# Side-chain replacements in a minibinder against dTDP-4-dehydrorhamnose 3,5-epimerase

The target was dTDP-4-dehydrorhamnose 3,5-epimerase from an Actinomycetes bacterium.

Target sequence: MNQEHSRMKIKPGPIEGTHVWQMPHFQDVRGSLKKAYVAGESGSFPVPFQMFEHFFTYSKKNVFRGVHFQGDPHGVSKIVSIVQGKATDFLLDFREDSATYGNLKIQGMNSENPVSIYIPIGVAHGYIALENETIMSYKFDGFFCANCDGGISGEVINDYLPIDFAATIRSERDMNLQRVDSFKYETSCKR

Starting binder sequence: MKKERVKEIRKRHRRVSRKLDKAFKKLVKEYKPDPEMVEELAAMNNAVMQLLTERMEKEIKKVLQ

Modelled complex:
Amino acid sequence: MNQEHSRMKIKPGPIEGTHVWQMPHFQDVRGSLKKAYVAGESGSFPVPFQMFEHFFTYSKKNVFRGVHFQGDPHGVSKIVSIVQGKATDFLLDFREDSATYGNLKIQGMNSENPVSIYIPIGVAHGYIALENETIMSYKFDGFFCANCDGGISGEVINDYLPIDFAATIRSERDMNLQRVDSFKYETSCKR
Amino acid sequence: MKKERVKEIRKRHRRVSRKLDKAFKKLVKEYKPDPEMVEELAAMNNAVMQLLTERMEKEIKKVLQ
Repeated sequence: MNQEHSRMKIKPGPIEGTHVWQMPHFQDVRGSLKKAYVAGESGSFPVPFQMFEHFFTYSKKNVFRGVHFQGDPHGVSKIVSIVQGKATDFLLDFREDSATYGNLKIQGMNSENPVSIYIPIGVAHGYIALENETIMSYKFDGFFCANCDGGISGEVINDYLPIDFAATIRSERDMNLQRVDSFKYETSCKR
Repeated sequence: MKKERVKEIRKRHRRVSRKLDKAFKKLVKEYKPDPEMVEELAAMNNAVMQLLTERMEKEIKKVLQ
């Protein structure tokens, strides 16, 4: 068994408060096992995380999803992991008080070297699938709230995509997101 | 005093990180690299930013001791 892949080595990400690691994984003659989440003592996972929702996206090649965040008062942090396929992941820091406000992170992800990313509240996330049957896992530290759901058009990252953003396959919601230069987060939620 | 020193450390990090982010974005725009090269350039930029973020966190921890 290859011990280099048997534990989470969680490192700070380039955007303040994000974290990156490879999923613990093991391989033998039957195939592989990957640990998508390991609960532990506070010293092994740098932030508290309580999973309230866990879901998967299944994407064809050139599907673009994002870029999204869920803001206050029902803000959600998330763990995003690649399960199968290949993707390019994008993070944009919209937190005005962040030391990395306005920064872009780009992360290649594939199933053979499986990366997970912890994303705090206020950091927008999206990805493009680079292969058919790309599967991404999402763990939310809260519940979906449509009134607190925010999003910015992926046009903002066009220069970093393998195809023109206009040619990506997107949901109707993602086709109608505000441009970054006119974006204003608003919520009808009270709390 | 400690709060003001932390604020200065964070402000410096913000200035530096913004300059690096702009340089990376300009490099991609100017060279229009293929998708594999974009990922390689991003990985190098991420590594530098991770180092700087770790340095900032260490510096803040020292101030707050």

All structures were predicted, and every outcome came from a computed score of the interface rather than a measurement.

## Trial 1: Phe24→Ile/Glu39→Lys/Asn46→Gln

In the starting binder, Phe24 rested against target Ile106 and Tyr160, Glu39 hydrogen-bonded to target Thr88, and Asn46 touched target Pro14 while bonding to the Ile106 backbone. Replacing all three lowered computed binding sharply. No reliable arrangement of the complex emerged, so the loss could not be traced to particular contacts.

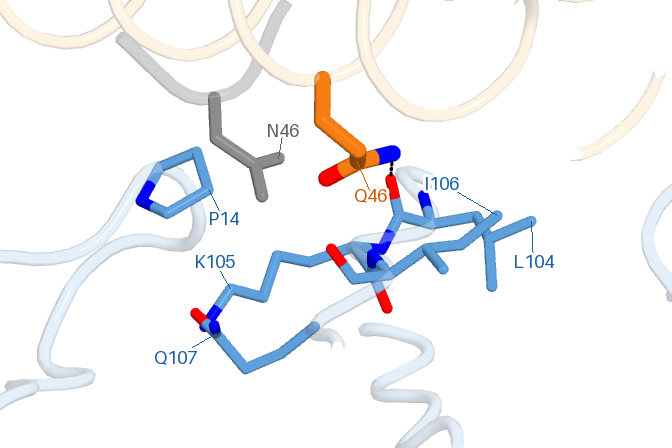
Binder Asn46→Gln near target Pro14 and Ile106, with the old side chain gray, the new one orange and target residues blue. The close-ups each come from a single predicted structure, whose polar contacts are dashed; only those that persist from model to model count as bonds in the text.

## Trial 2: Pro35→Tyr/Gln50→Ser/Thr53→Ile

On the binder's second helix, Pro35 touched target Pro162, Gln50 bonded to the target Pro12 backbone, and Thr53 grazed target Gly13 and Pro14. Predicted binding was essentially unchanged. Tyr35 hydrogen-bonded to target Thr88 and the Tyr160 backbone, Ser50 added a bond to the Gly13 backbone, and Ile53 met target Pro14 and Ile15. Contacts lost by binder Phe24 and Lys25 may have offset these gains.

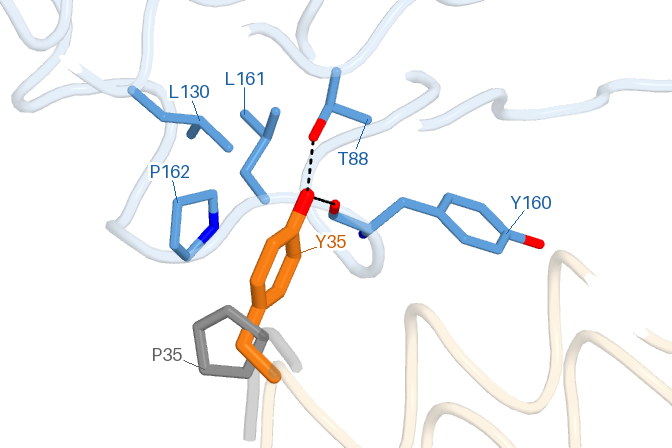
Binder Pro35→Tyr beside target Thr88, Tyr160, Leu161 and Pro162.

## Trial 3: Arg14→Trp/Ser17→Thr/Asp21→Thr

These first-helix residues all hydrogen-bonded to target backbone: Arg14 at Glu96 and Ser98, Ser17 at Ala99, and Asp21 at Leu104. The variant was about level by the score and was not kept. Trp14 lay along target Ala99 to Tyr101, and both threonines bonded to target Asn103, while binder Lys25 and Glu39 lost hydrogen bonds. One set of interactions apparently substituted for another.

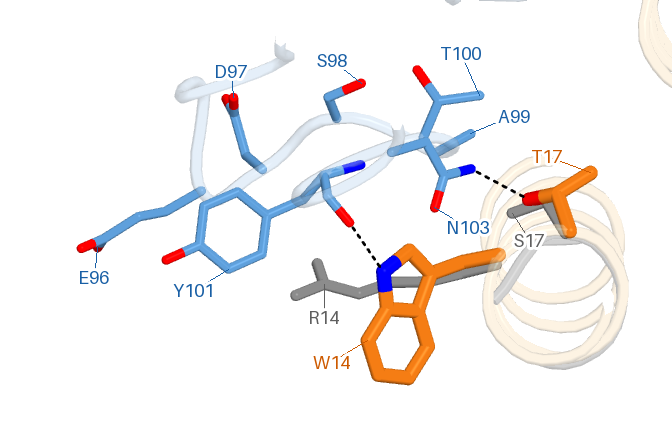
Binder Arg14→Trp/Ser17→Thr along target Glu96 to Tyr101 and Asn103.

## Trial 4: Ser17→Leu/Lys29→Asn/Met56→Ile

Binder Ser17 bonded to the target Ala99 backbone, Lys29 brushed target Asp159, and Met56 leaned on target Glu16 and Ala99. The replacements were predicted to destabilize the complex. Leu17 settled against target Thr100 and Asn103, Asn29 stayed marginal, and Ile56 made no lasting contact. The branched isoleucine may have lacked methionine's reach.

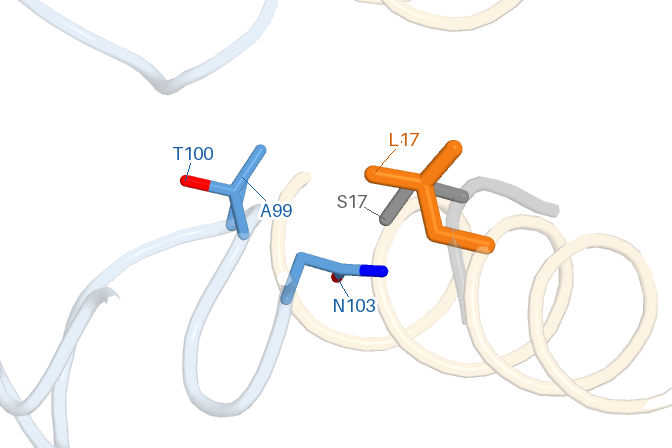
Binder Ser17→Leu near target Ala99, Thr100 and Asn103.

## Trial 5: Arg10→Glu/Asp21→Glu/Lys29→Gln

Binder Arg10 formed a salt bridge with target Glu16, Asp21 engaged target Asn103 and Leu104, and Lys29 scarcely reached target Asp159. This design was predicted to bind far more weakly and could not be placed reliably. Repulsion between Glu10 and target Glu16 was a plausible cause, although the charge reversal was not tested alone.

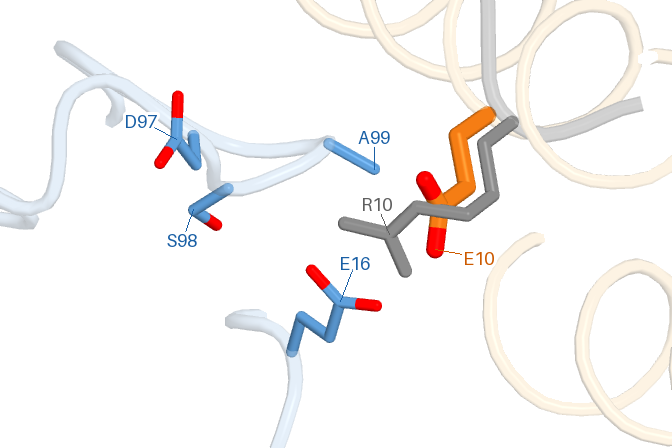
Binder Arg10→Glu beside target Glu16 and Asp97.

## Trial 6: Ala42→Gly

Binder Ala42, on the second helix, sat against Ile106 in a target strand. Computed binding went down with glycine, which hardly reached Ile106. The missing methyl group probably removed useful hydrophobic packing, and glycine's flexibility may also have loosened the helix.

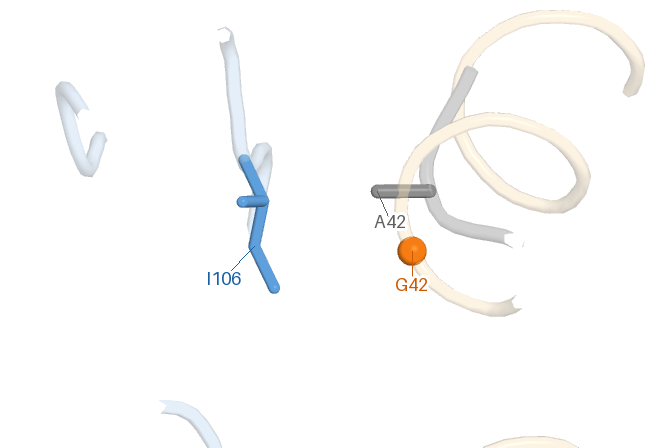
Binder Ala42→Gly opposite target Ile106.

## Trial 7: Val28→Lys/Glu39→His/Glu54→Val

Binder Val28 contacted target Asp159 and Tyr160, Glu39 bonded to target Thr88, and Glu54 touched target Pro12. The combination was far inferior by the score. Lys28 added a bond to the Asp159 backbone and Val54 still met Pro12, but His39 had no stable partner. Binder Asp21, Phe24 and Lys25 also lost contacts, suggesting a poorer seating of the first helix.

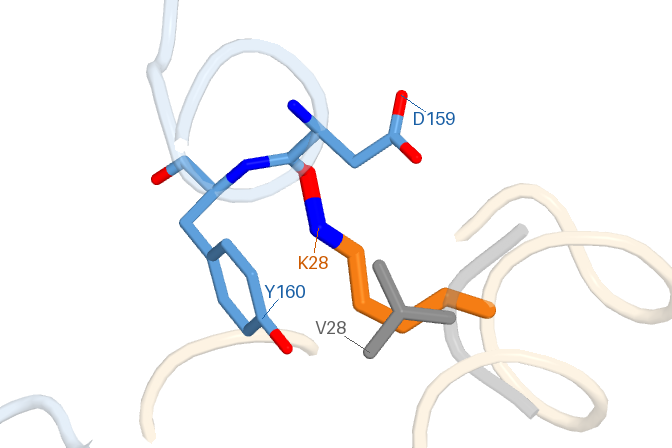
Binder Val28→Lys beside target Asp159 and Tyr160.

## Trial 8: Arg10→Lys/Asp21→Ser/Glu54→Ala

Binder Arg10 engaged target Glu16 and the Asp97 backbone, Asp21 bonded to the target Leu104 backbone, and Glu54 lay against target Pro12. These replacements were expected to hurt. Lys10 preserved the salt bridge and Ala54 the Pro12 contact, whereas Ser21 only skimmed target Asn103. Serine may have been too short to reach the strand's backbone, although its effect was not isolated.

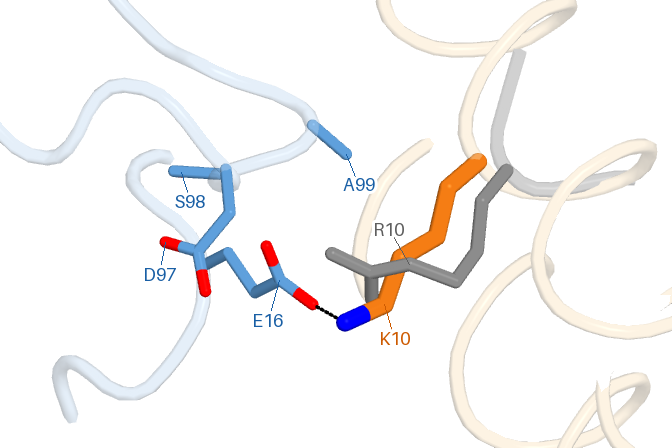
Binder Arg10→Lys near target Glu16, Asp97 and Ala99.

## Trial 9: Glu39→Asn/Asn46→Arg/Glu57→Asp

Binder Glu39 and Asn46 hydrogen-bonded to target Thr88 and the Ile106 backbone, respectively, while Glu57 grazed target Pro12. Computed binding fell steeply, leaving no dependable model of the complex. A long, charged arginine may have fitted badly where the compact asparagine had approached the strand.

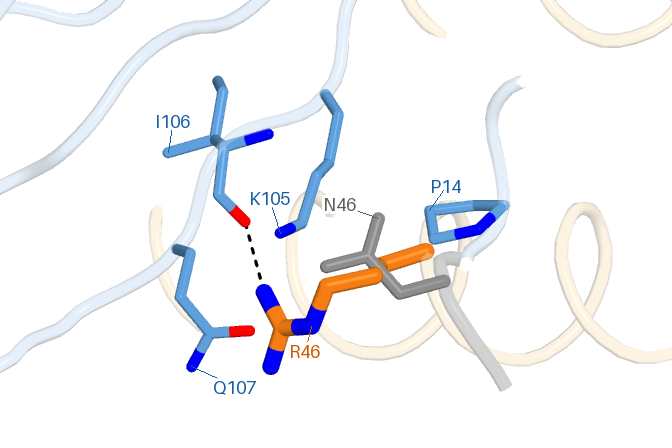
Binder Asn46→Arg near target Pro14, Lys105 and Ile106.

## Trial 10: Val38→Met/Gln50→Tyr/Glu57→Leu

Binder Val38 touched target Tyr160, and Gln50 bonded to the backbone of target Pro12, which Glu57 only brushed. The replacements were predicted to destabilize the complex severely. Met38 kept the Tyr160 contact, Tyr50 covered target Lys11 and Pro12, and Leu57 met Pro12. The added packing apparently did not repay the hydrogen bonds lost at binder positions 25, 39 and 50.

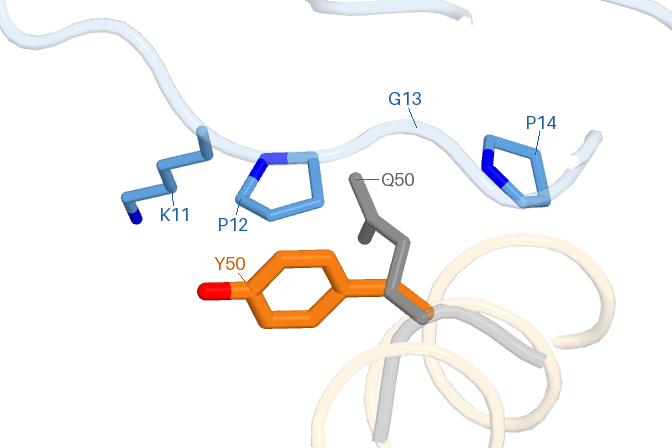
Binder Gln50→Tyr beside target Lys11 to Pro14.

## Trial 11: Lys25→Ile

From the binder's first helix, Lys25 lay against target Leu104 and bonded to the Gly102 backbone. With isoleucine, the design was predicted to bind much more weakly. Ile25 lost both interactions and only grazed target Tyr160. Lysine's length and amino group probably mattered, although the same contacts had vanished without a net cost in trials 2 and 3, so they did not fully explain the drop.

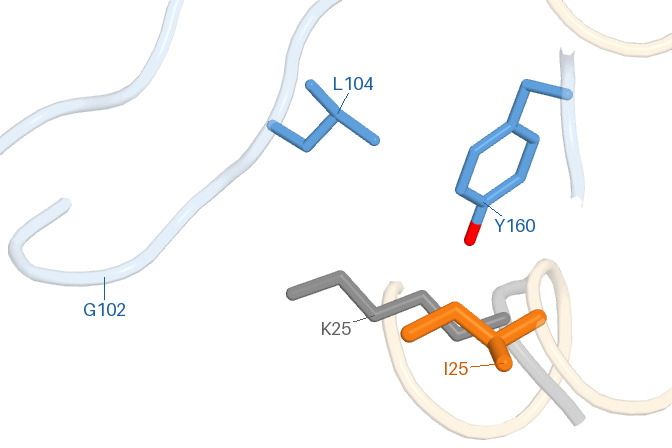
Binder Lys25→Ile near target Gly102, Leu104 and Tyr160.

## Trial 12: Arg10→Ala/Asp21→Gly/Thr53→Lys

Binder Arg10 paired with target Glu16, Asp21 met target Asn103 and Leu104, and Thr53 lightly touched target Gly13 and Pro14. By the score, the result was inferior. Lys53 bonded to the Gly13 backbone and rested on Pro14, but Ala10 and Gly21 retained almost no contact. Losing two polar anchors on the first helix likely outweighed the gain.

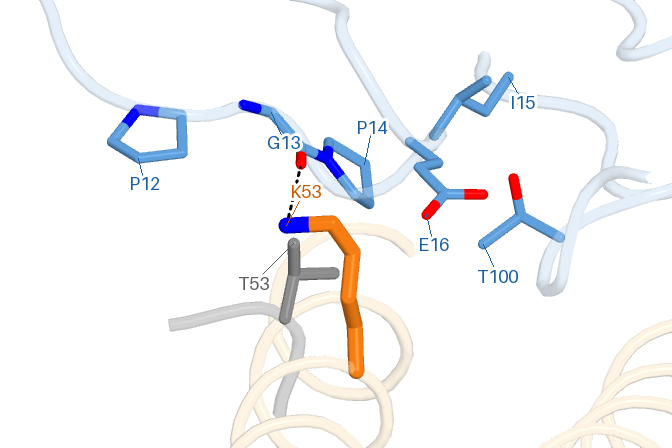
Binder Thr53→Lys beside target Gly13, Pro14 and Glu16.

## Trial 13: Glu39→Tyr

Binder Glu39 hydrogen-bonded to Thr88 in a target strand. Tyrosine at this position lowered computed binding. It lay against target Gly108 instead, and binder Lys25 lost its hold on target Gly102 and Leu104. A flexible carboxylate probably suited the threonine hydroxyl better than a bulky ring did.

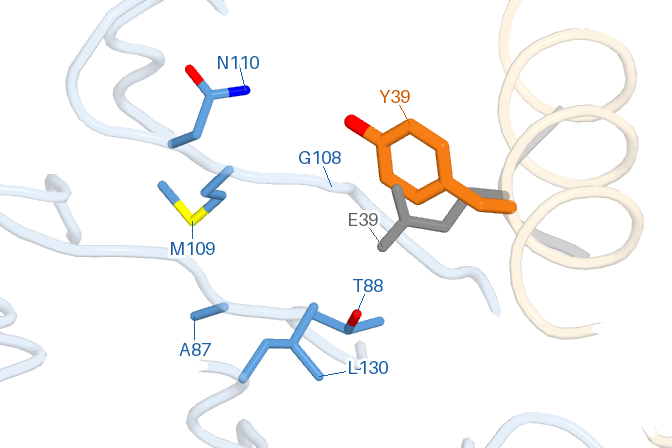
Binder Glu39→Tyr near target Thr88 and Gly108.

## Trial 14: Ser17→His

The starting binder was still the best design so far, and its Ser17 bonded to the target Ala99 backbone. The histidine variant was predicted to bind more tightly and was carried forward. His17 rested on target Thr100 and binder Met49 reached target Asn103, although binder His13 left Ala99. The ring may have covered this target loop better than the small serine.

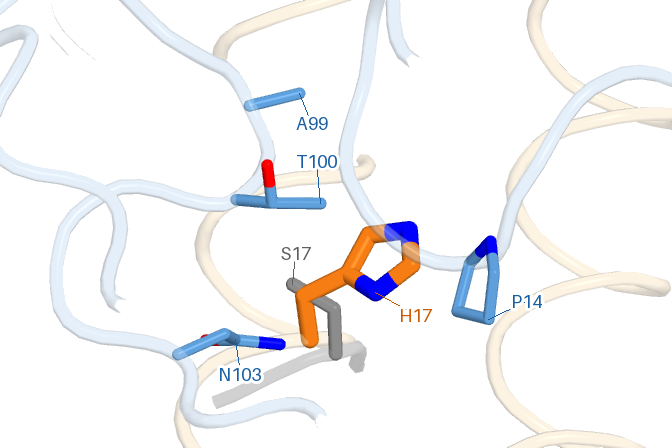
Binder Ser17→His near target Ala99, Thr100 and Asn103.

## Trial 15: Arg10→Lys/Pro35→Tyr/Gln50→Ser

In the His17 binder, Arg10 paired with target Glu16, Pro35 touched target Pro162, and Gln50 engaged target Pro12 and Pro14. Computed binding went up, making this the best design so far. Lys10 kept the salt bridge, and Ser50 kept the Pro12 backbone bond while touching target Gly13. Tyr35 spread across target Thr88, Tyr160, Leu161 and Pro162 and bonded to the Tyr160 backbone.

That broader packing plausibly contributed, but no replacement could be credited alone. Tyr35 and Ser50 had brought no net gain in trial 2, so their value seemed to depend on the accompanying residues.

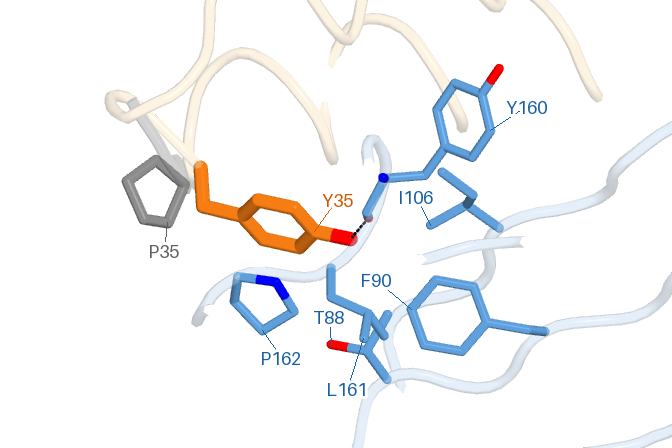
Binder Pro35→Tyr among target Thr88, Phe90, Tyr160 and Pro162.

## Trial 16: Arg15→Lys/His17→Ser/Ala42→Gly

In the updated binder, Arg15 had no persistent target partner, His17 covered target Ala99 and Thr100, and Ala42 met target Ile106. Together, the replacements were expected to hurt. Lys15 remained unengaged, Ser17 bonded to target Asn103, and Gly42 nearly lost Ile106. Reduced packing at positions 17 and 42 was the likely cause, consistent with trials 6 and 14.

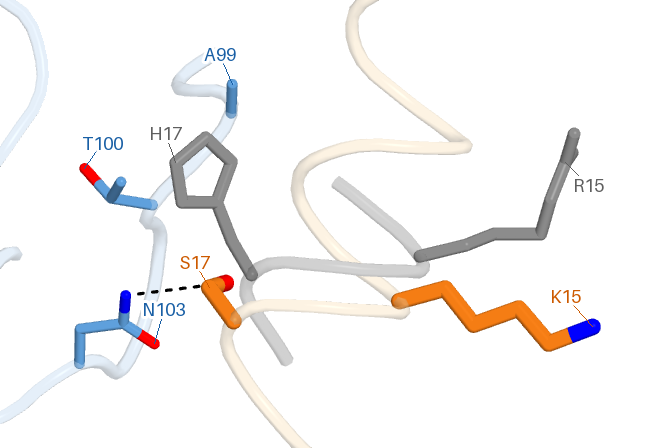
Binder Arg15→Lys/His17→Ser with target Ala99, Thr100 and Asn103.

## Trial 17: His17→Ser/Val28→Ala/Thr53→Ile

Binder His17 lay on target Ala99 and Thr100, Val28 touched target Tyr160, and Thr53 now bonded to the target Gly13 backbone. The variant was predicted to bind more weakly than the best design so far. Ser17 bonded to target Asn103 and the Ala99 backbone, Ala28 retained Tyr160, and Ile53 traded its hydrogen bond for packing along target Pro14 to Glu16. These contacts apparently could not replace those of the histidine ring and threonine.

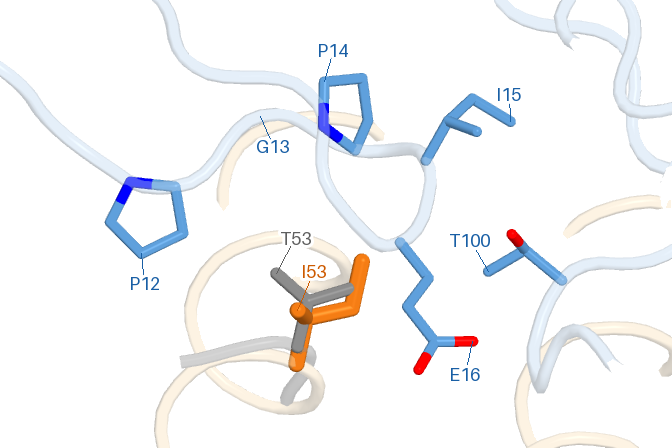
Binder Thr53→Ile beside target Gly13 to Glu16.

## Trial 18: His17→Ser

Only binder His17, which contacted target Ala99 and Thr100, was replaced. Restoring serine was predicted to destabilize the complex. Ser17 made only glancing contact, and binder Asp21 and Lys25 lost their bonds to the target backbone. The result mirrored trial 14 and suggested that histidine also helped seat the first helix.

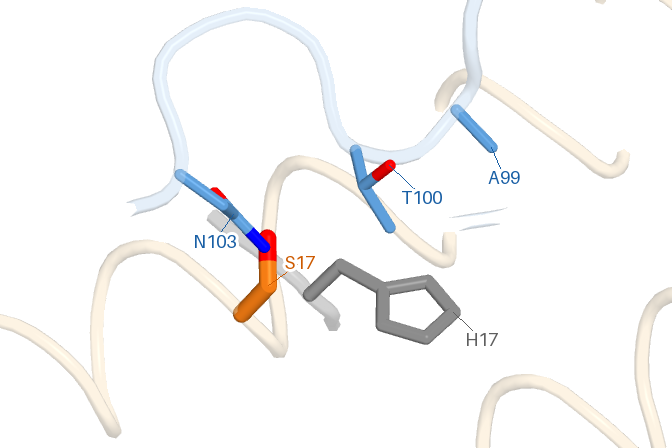
Binder His17→Ser near target Ala99, Thr100 and Asn103.

## The final design and the target's preferences

The best design overall came from trial 15 and carried Arg10→Lys/Ser17→His/Pro35→Tyr/Gln50→Ser. It was far superior to the starting binder by the score, and its interface was predicted with confidence.

Final binder sequence: MKKERVKEIKKRHRRVHRKLDKAFKKLVKEYKPDYEMVEELAAMNNAVMSLLTERMEKEIKKVLQ

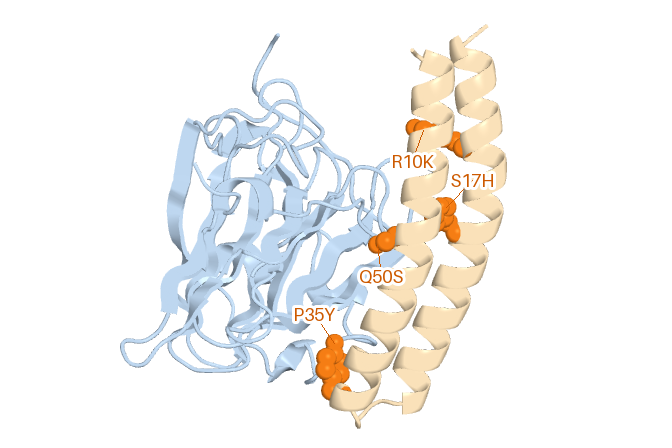
The final complex, with the target pale blue, the binder pale orange and the side chains of Arg10→Lys/Ser17→His/Pro35→Tyr/Gln50→Ser as orange spheres.

The predictions favored two helices that combined hydrogen bonds to exposed target backbone with close packing. On the binder's first helix, this meant a positive residue at position 10 for target Glu16, histidine at 17 for target Ala99 and Thr100, and Asp21 and Lys25 for the target backbone at Leu104 and Gly102. Binder Phe24 and Val28 supplied hydrophobic contact with target Ile106 and Tyr160.

On the second helix, the favored binder placed Glu39 at target Thr88, and the compact Ala42 and Asn46 at target Ile106. Tyrosine at 35, against the target's Tyr160 to Pro162 loop, and serine at 50, beside target Pro12 and Gly13, were supported only in combination with Lys10 and His17.

The evidence was clearest for binder positions 17, 25, 39 and 42, where single replacements argued against serine, isoleucine, tyrosine and glycine, respectively. Grouped replacements argued more tentatively against a negative charge at 10, a very small residue at 21 and longer side chains at 46. Extra local contacts were not expected to help reliably when existing hydrogen bonds were lost elsewhere.